The binder covers a patch of helices and neighbouring loops on its target, a putative bacterial endoribonuclease L-PSP. Aromatic side chains lie toward one end of the patch and several aspartates toward the other.

Target sequence: MSLRQVITIENAAVGPYSPGVQVGDTLYISGQIPLDFDTGSLVTGPIADQAAQALDNIGRVLSRAGFAWGDLVKCTILLTDINDFAAVNEVYARYVQQPYPARAAYAVAALPKGAGIEIEAIAIRDAAAPSA

The starting design is a helical minibinder of 78 residues: SRRLRAQGMILYMLVWRIRKLKKRLKEKLASGSASPEEIQKPKDLISEYSKEFREKRAKSEDPEAPALEKEFEDILNN

Predicted complex (target, then binder):
């Protein structure tokens, strides 16, 4: 019997990776670039739109696996231009919920498909559950 | 508050998805060369997400839900 469960979403994987992998109560969410799962196309243009698409993708993986936004414990934000961080942070704050996940954010030389942002995350089932 | 914020987030995500699909549908129609499937698929998704929005809205007590509902209706009517 395997504790490992692969999370799949149509149009979500464009290479040799899973959109998410659940092991026990832990969900590992692959780095999400602004790929629109409804159309199969990359969202381009303003970084805020790209961030919103990447976060929507994280939300879809969470939902498919039966996790909530409050279950996020770690997020890593990769940018091709660190000057975009303030705009990304504004969008990010609309999606994540208290208690906030641990976070890293940093610039990289490039991202797949010319994306401006990639966000990866880890969730733990019921991480935000009240103690009573 | 956590439950209310989660309810508002779902409504917000649905509005955001519907807005994108409406924009794509308008672009496909304006092109004059879109296949029937290229027109119908966004319409079907808009219908599916709209149904979900109405179901979630009926259960929501999030203070932002009325504003999101107005935005939802404006998108559908344009």
């Amino acid at each position: 019997m395997s504790l490992r469960q692969v999370i799949t979403i149509e149009n979500a994987a464009v290479g040799p990776y899973s959109p998410g992998v659940q092991v026990g109560d832990t969900l590992y969410i692959s780095g999400q670039i602004p790929l629109d799962f409804d159309t199969g196309s990359l969202v381009t243009g303003p970084i805020a739109d790209q961030a919103a698409q990447a976060l929507d993708n994280i939300g879809r993986v969470l939902s498919r696996a039966g996790f909530a936004w409050g279950d996020l414990v770690k997020c890593t934000i990769l940018l091709t231009d660190i000057n975009d961080f303030a705009a990304v942070n504004e969008v990010y704050a609309r999606y994540v919920q208290q208690p906030y996940p641990a976070r890293a954010a940093y610039a990289v030389a490039a991202l797949p498909k010319g994306a401006g942002i990639e966000i990866e995350a880890i969730a733990i089932r019921d991480a935000a559950a009240p103690s009573a | 508050s956590r439950r209310l914020r989660a309810q508002g987030m779902i409504l917000y995500m649905l509005v955001w998805r519907i807005r994108k699909l409406k924009k794509r549908l308008k672009e496909k129609l304006a092109s004059g060369s879109a296949s029937p499937e290229e027109i119908q698929k966004p319409k079907d998704l808009i219908s599916e997400y709209s149904k979900e929005f109405r179901e979630k809205r009926a259960k929501s007590e999030d203070p932002e839900a009325p504003a999101l509902e107005k935005e939802f209706e404006d998108i559908l009517n344009n």

All structures here are computer models, and every effect on binding is predicted from them rather than measured. Swaps always refer to the binder, and each trial is compared with the running best.

## Trial 1: Four positions

What happens when R5K, W16R and R17T in helix 1 join P36E in helix 2?

The set is expected to hurt greatly, and no reliable bound structure emerges. In the starting design, W16 rests against target A52 and D56, and R17 forms a salt bridge with that aspartate. Losing these is a plausible cause, though four simultaneous swaps obscure the blame.

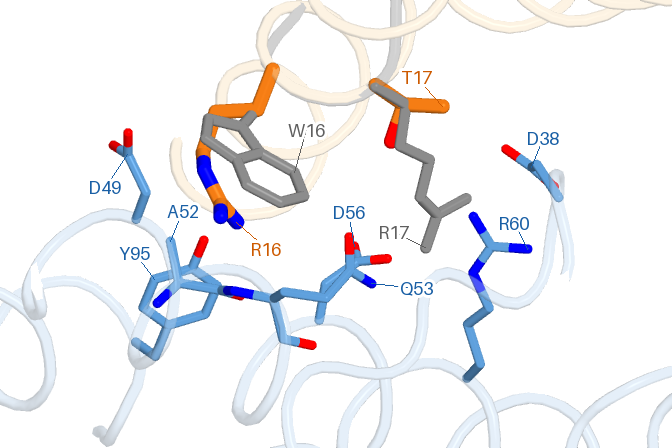
W16R and R17T overlaid on the earlier pose near target A52, D56 and R60, with old side chains gray, new ones orange and target residues blue. Only one of the repeated predictions is pictured each time, with dashes for its possible hydrogen bonds; the description keeps to bonds found in a majority of the models.

## Trial 2: Position 9

What does the branched side chain of M9I do in helix 1?

It is predicted to be helpful and is carried forward. Isoleucine keeps methionine's contacts with target W69 and Y95 and adds target Q97, while binder M13 now also meets Y95. The stiffer hydrophobic side chain may fit these rings more snugly.

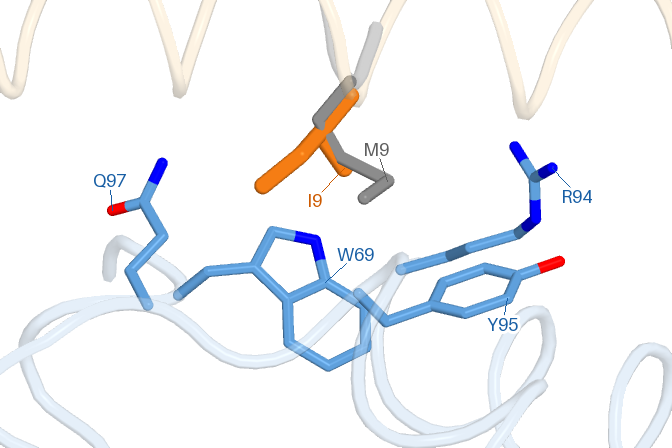
M9I beside target W69, Y95 and Q97.

## Trial 3: Position 24

How does R24H fare, farther along helix 1?

It is expected to help and joins the running best. Both residues lie against target T39, so that contact does not explain the gain. Elsewhere, binder W16 replaces K20 as hydrogen-bond partner of target Q53, and binder E64 gains a salt bridge with target R94.

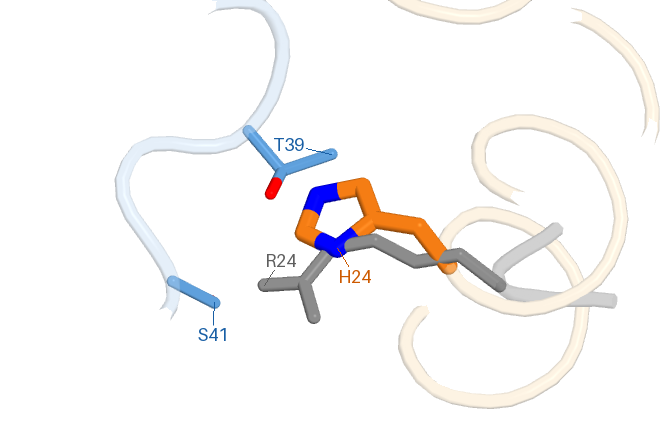
R24H near target T39 and S41.

## Trial 4: Position 5

Does R5K, which keeps the positive charge, matter alone?

The swap is predicted to be harmless but brings no gain, so arginine stays. Arginine grazes target Q97 and Q98, and lysine's fuller contact with Q97 seems to count for little.

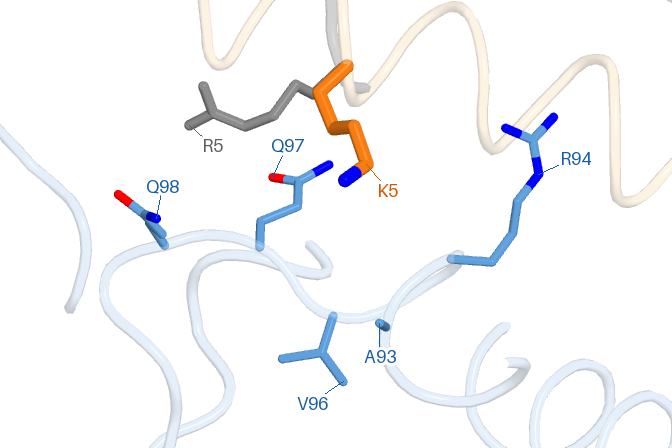
R5K near target Q97 and Q98.

## Trial 5: Position 12

What if Y12E trades a ring in helix 1 for an acid?

This is expected to hurt. Tyrosine lies against target R94 and Y95, whereas glutamate makes only a salt bridge with R94. The charge pair apparently cannot repay the lost packing.

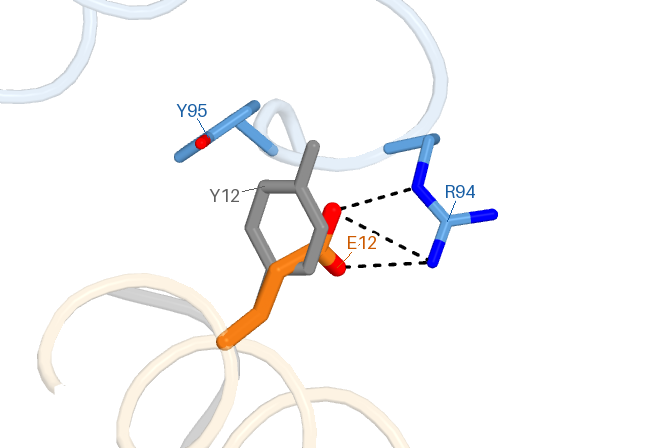
Y12E beside target R94 and Y95.

## Trial 6: An alanine and three glutamines

What comes of combining R2A, A6Q, Y12Q and E64Q?

Together they are predicted to be helpful, and all four are kept. The backbone of A2 hydrogen-bonds to target Q97, replacing arginine's contacts with target A128. Where alanine only brushed Q97, binder Q6 reaches target A68 and W69 and bonds to the latter's backbone.

Binder Q12 retains the packing against target R94 and Y95, and both it and binder R5 bond to R94's backbone. In helix 3, Q64 gives up its predecessor's salt bridge. The new backbone bonds may outweigh the losses, but no single swap can be credited.

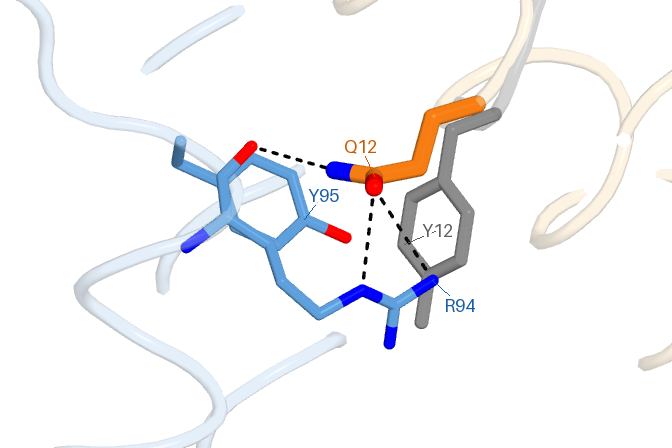
Y12Q beside target R94 and Y95.

## Trial 7: Along helix 1

How do Q6N, Q12Y, M13E and K23E fare together?

They are predicted to be very harmful, leaving no dependable pose. M13E is one suspect, since it puts a charge where methionine nestles against target G59 and W69. The swaps at 6 and 12 also disturb hydrogen-bonding residues, while K23 has no steady contact to lose.

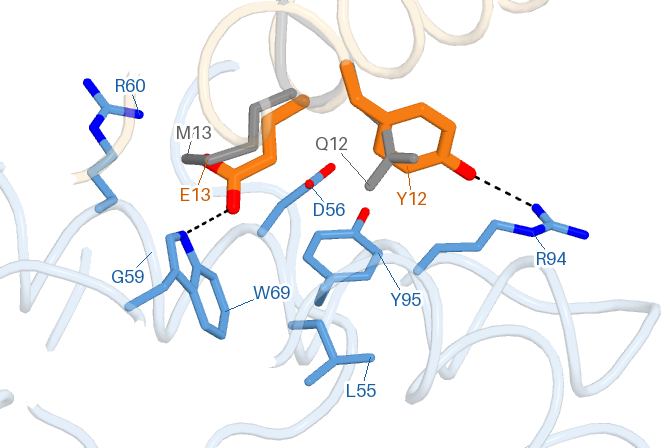
M13E and Q12Y near target G59, W69, R94 and Y95.

## Trial 8: Position 49

What does the larger ring of Y49W do in helix 2?

It is expected to hurt. Tyrosine leans on target D38 and hydrogen-bonds to both it and target R60, while tryptophan keeps only the D38 bond. A hydroxyl can donate and accept, but tryptophan's NH only donates, which may explain the difference.

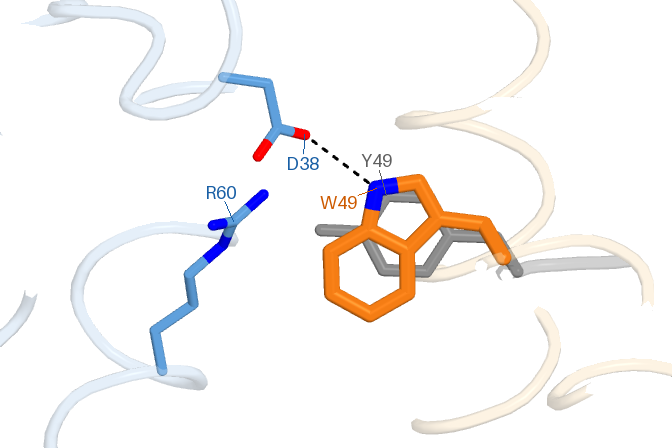
Y49W beside target D38 and R60.

## Trial 9: Position 13

How does the interface respond to M13Y?

Severe harm is predicted, and the binder cannot be placed with confidence. Flexible methionine fits against target G59 and W69. Glycine leaves the target's helix backbone exposed, and a rigid ring is probably too bulky for so close an approach.

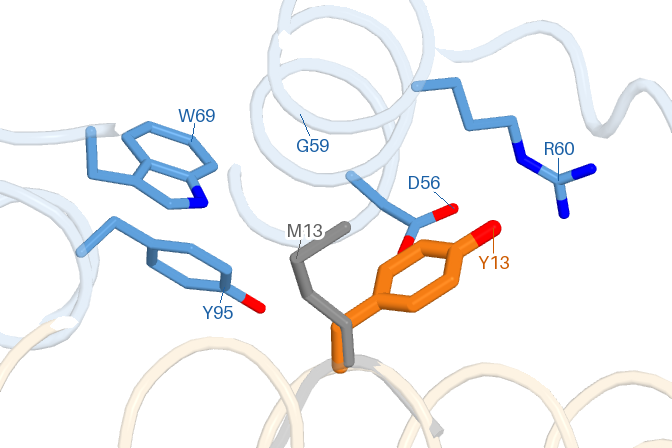
M13Y overlaid on the earlier pose near target G59 and W69.

## Trial 10: Position 20

What follows when K20N removes a charge from helix 1?

No real change is expected, and lysine stays. Contact with target V43 gives way to a hydrogen bond with target Q53, seemingly an even exchange.

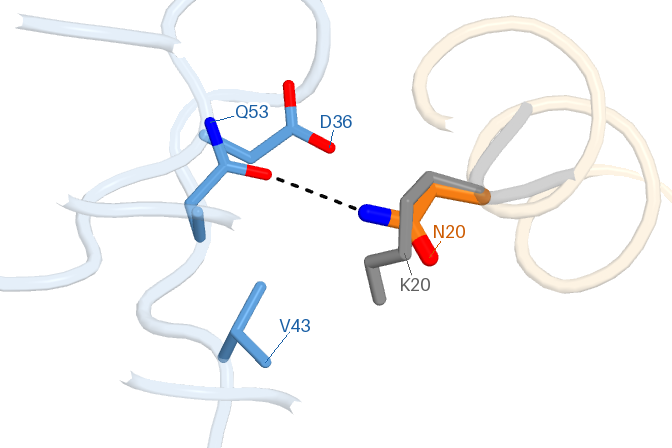
K20N near target D36, V43 and Q53.

## Trial 11: Position 9 again

With its neighbours changed, what does I9M do now?

The reversal is expected to hurt badly. Methionine still touches target W69 and Y95 but loses Q97. The hydrogen bonds from binder A2 and R5 also vanish, as does binder Q6's contact with target A68, and new contacts at binder K20 do not compensate. Isoleucine may seat the whole start of the helix, which would explain a larger effect than in trial 2.

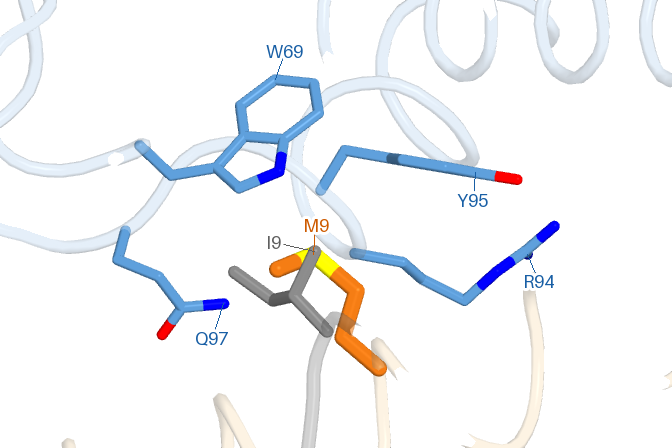
I9M beside target W69, Y95 and Q97.

## Trial 12: Position 20 again

Does the longer side chain of K20R make a difference?

It is predicted to be neutral and is not kept. Arginine rests against target V43 just as lysine does, suggesting that its broader charged group adds little.

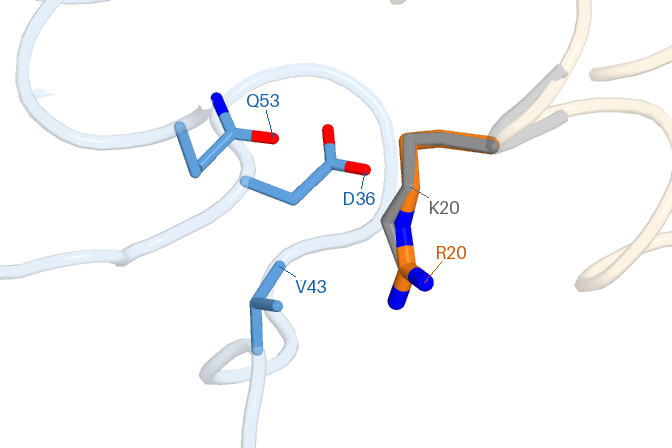
K20R near target D36, V43 and Q53.

## Trial 13: Position 16

What does W16R do by itself?

It is predicted to be very harmful. Tryptophan spreads across target D49, A52, Q53 and D56 and hydrogen-bonds to Q53. Arginine keeps only the A52 packing and bonds to D49's backbone, while binder Q12 loses its hydrogen bond and its contact with target Y95. Despite its acids, this target helix seems to prefer a broad ring to a positive charge.

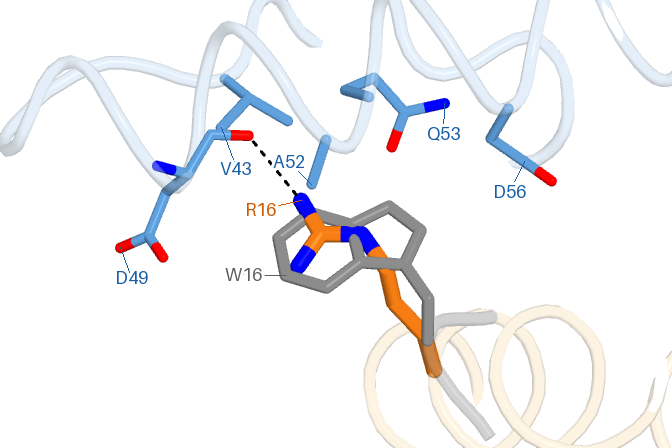
W16R against target D49, A52, Q53 and D56.

## Trial 14: Position 24 again

How does H24Y, one ring for another, compare?

It is expected neither to help nor to hurt, so histidine remains. Both rings touch target T39, which appears to accept either.

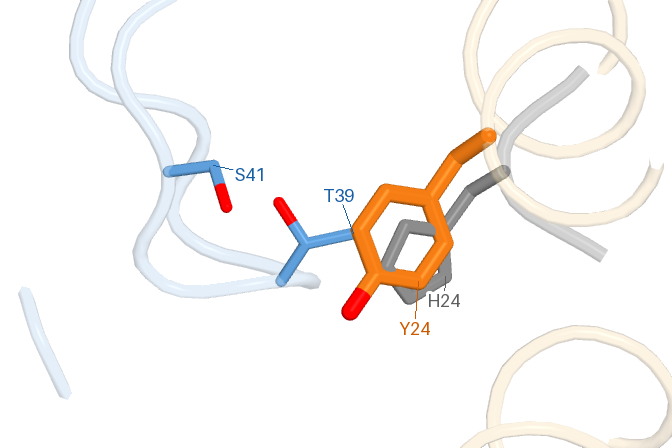
H24Y near target T39 and S41.

## Trial 15: Positions 2, 5, 13 and 20

What is the joint effect of A2L, R5P, M13V and K20Y?

The group is expected to hurt greatly and yields no trustworthy complex. Proline may distort helix 1 where R5 bonds to target R94, and valine may fall short of target G59 and W69. The individual effects cannot be separated.

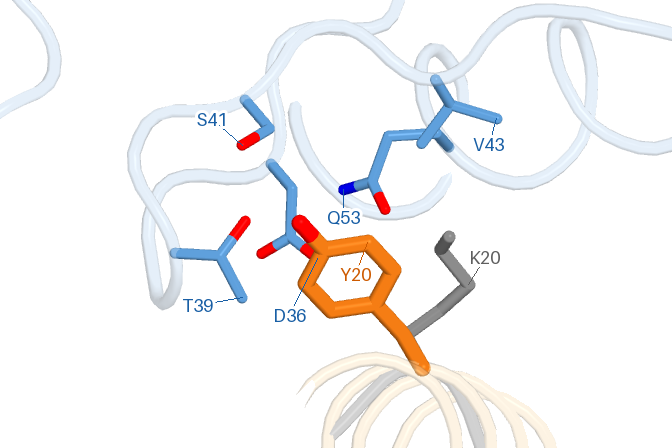
K20Y overlaid on the earlier pose near target D36, V43 and Q53.

## Trial 16: Position 17

What happens when R17A leaves a methyl group in place of arginine?

Great harm is predicted, with no convincing bound pose. Arginine lies against target D56 and R60 and forms a salt bridge with the aspartate. Those contacts apparently outweigh any repulsion from R60's like charge.

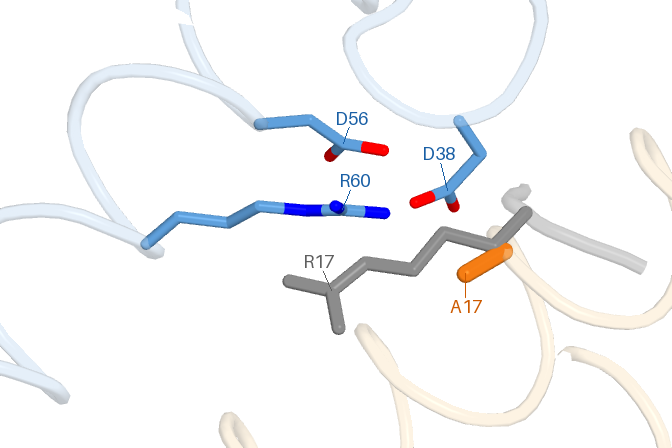
R17A near target D38, D56 and R60.

## Trial 17: Position 12 again

How does a positive charge, Q12K, fare here?

The swap is predicted to be harmful. Glutamine's packing and hydrogen bond give way to a glancing contact with target R94, and binder R5 loses its bond to that residue too. Charge repulsion may contribute, but both lysine and glutamate lose target Y95, pointing to packing as the shared need.

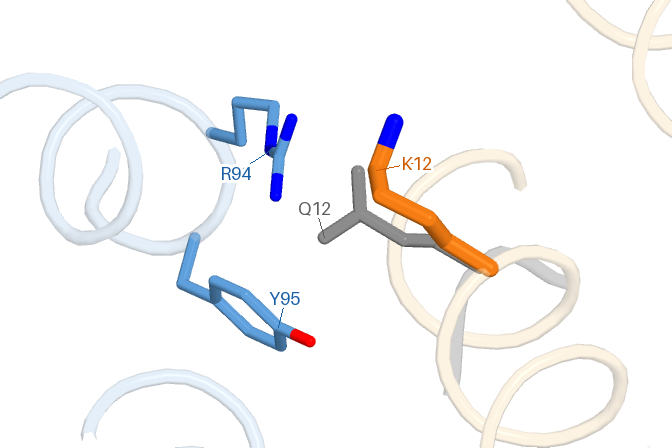
Q12K beside target R94 and Y95.

## Trial 18: Two adjacent pairs

What results from Q6N, Q7E, W16R and R17P?

They are expected to hurt severely, and the binder finds no reliable position. W16R alone is already predicted to be very harmful. Proline also removes the salt bridge to target D56 and may kink the helix. Q6N shortens a contacting side chain, while Q7 has no steady partner.

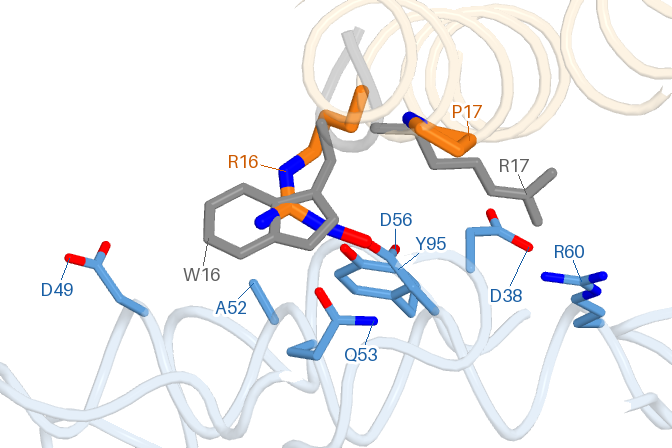
W16R and R17P near target A52, Q53, D56 and R60.

## What the target wants

The overall best is the design from trial 6, carrying R2A, A6Q, M9I, Y12Q, R24H and E64Q. Its interface is confidently modelled, and it is predicted to bind far better than the start.

Final sequence: SARLRQQGIILQMLVWRIRKLKKHLKEKLASGSASPEEIQKPKDLISEYSKEFREKRAKSEDPQAPALEKEFEDILNN

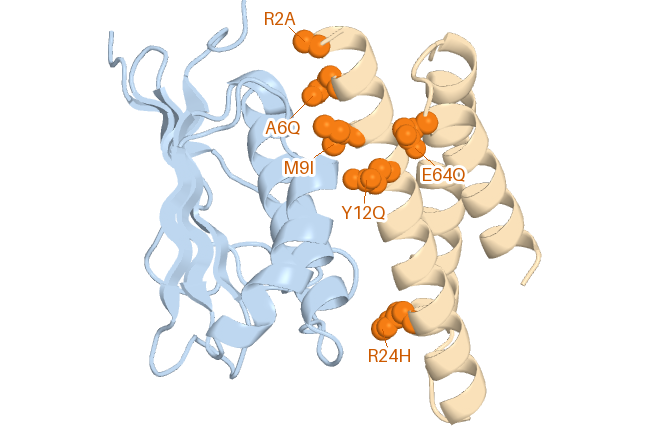
The whole final complex, with the target pale blue, the binder pale orange and side chains that differ from the start as orange spheres.

The predictions favor an interface carried by binder helix 1. Its core is branched isoleucine at 9 against target W69, Y95 and Q97, flexible methionine at 13 over target G59, broad tryptophan at 16 across target A52 and Q53, and arginine at 17 paired with target D56. From helix 2, tyrosine at 49 links target D38 and R60.

Position 12 does best with an uncharged side chain that covers target R94 and Y95. Glutamines at 6 and 12 reach the target's backbone, though their predicted benefit is shown only within a group. Position 24 suits histidine or tyrosine, and position 20 accepts lysine, arginine or asparagine.

The predictions argue against methionine at 9, either charge at 12, tyrosine at 13, arginine at 16, alanine at 17 and tryptophan at 49. Proline in helix 1, tried only alongside other swaps, is probably best avoided too.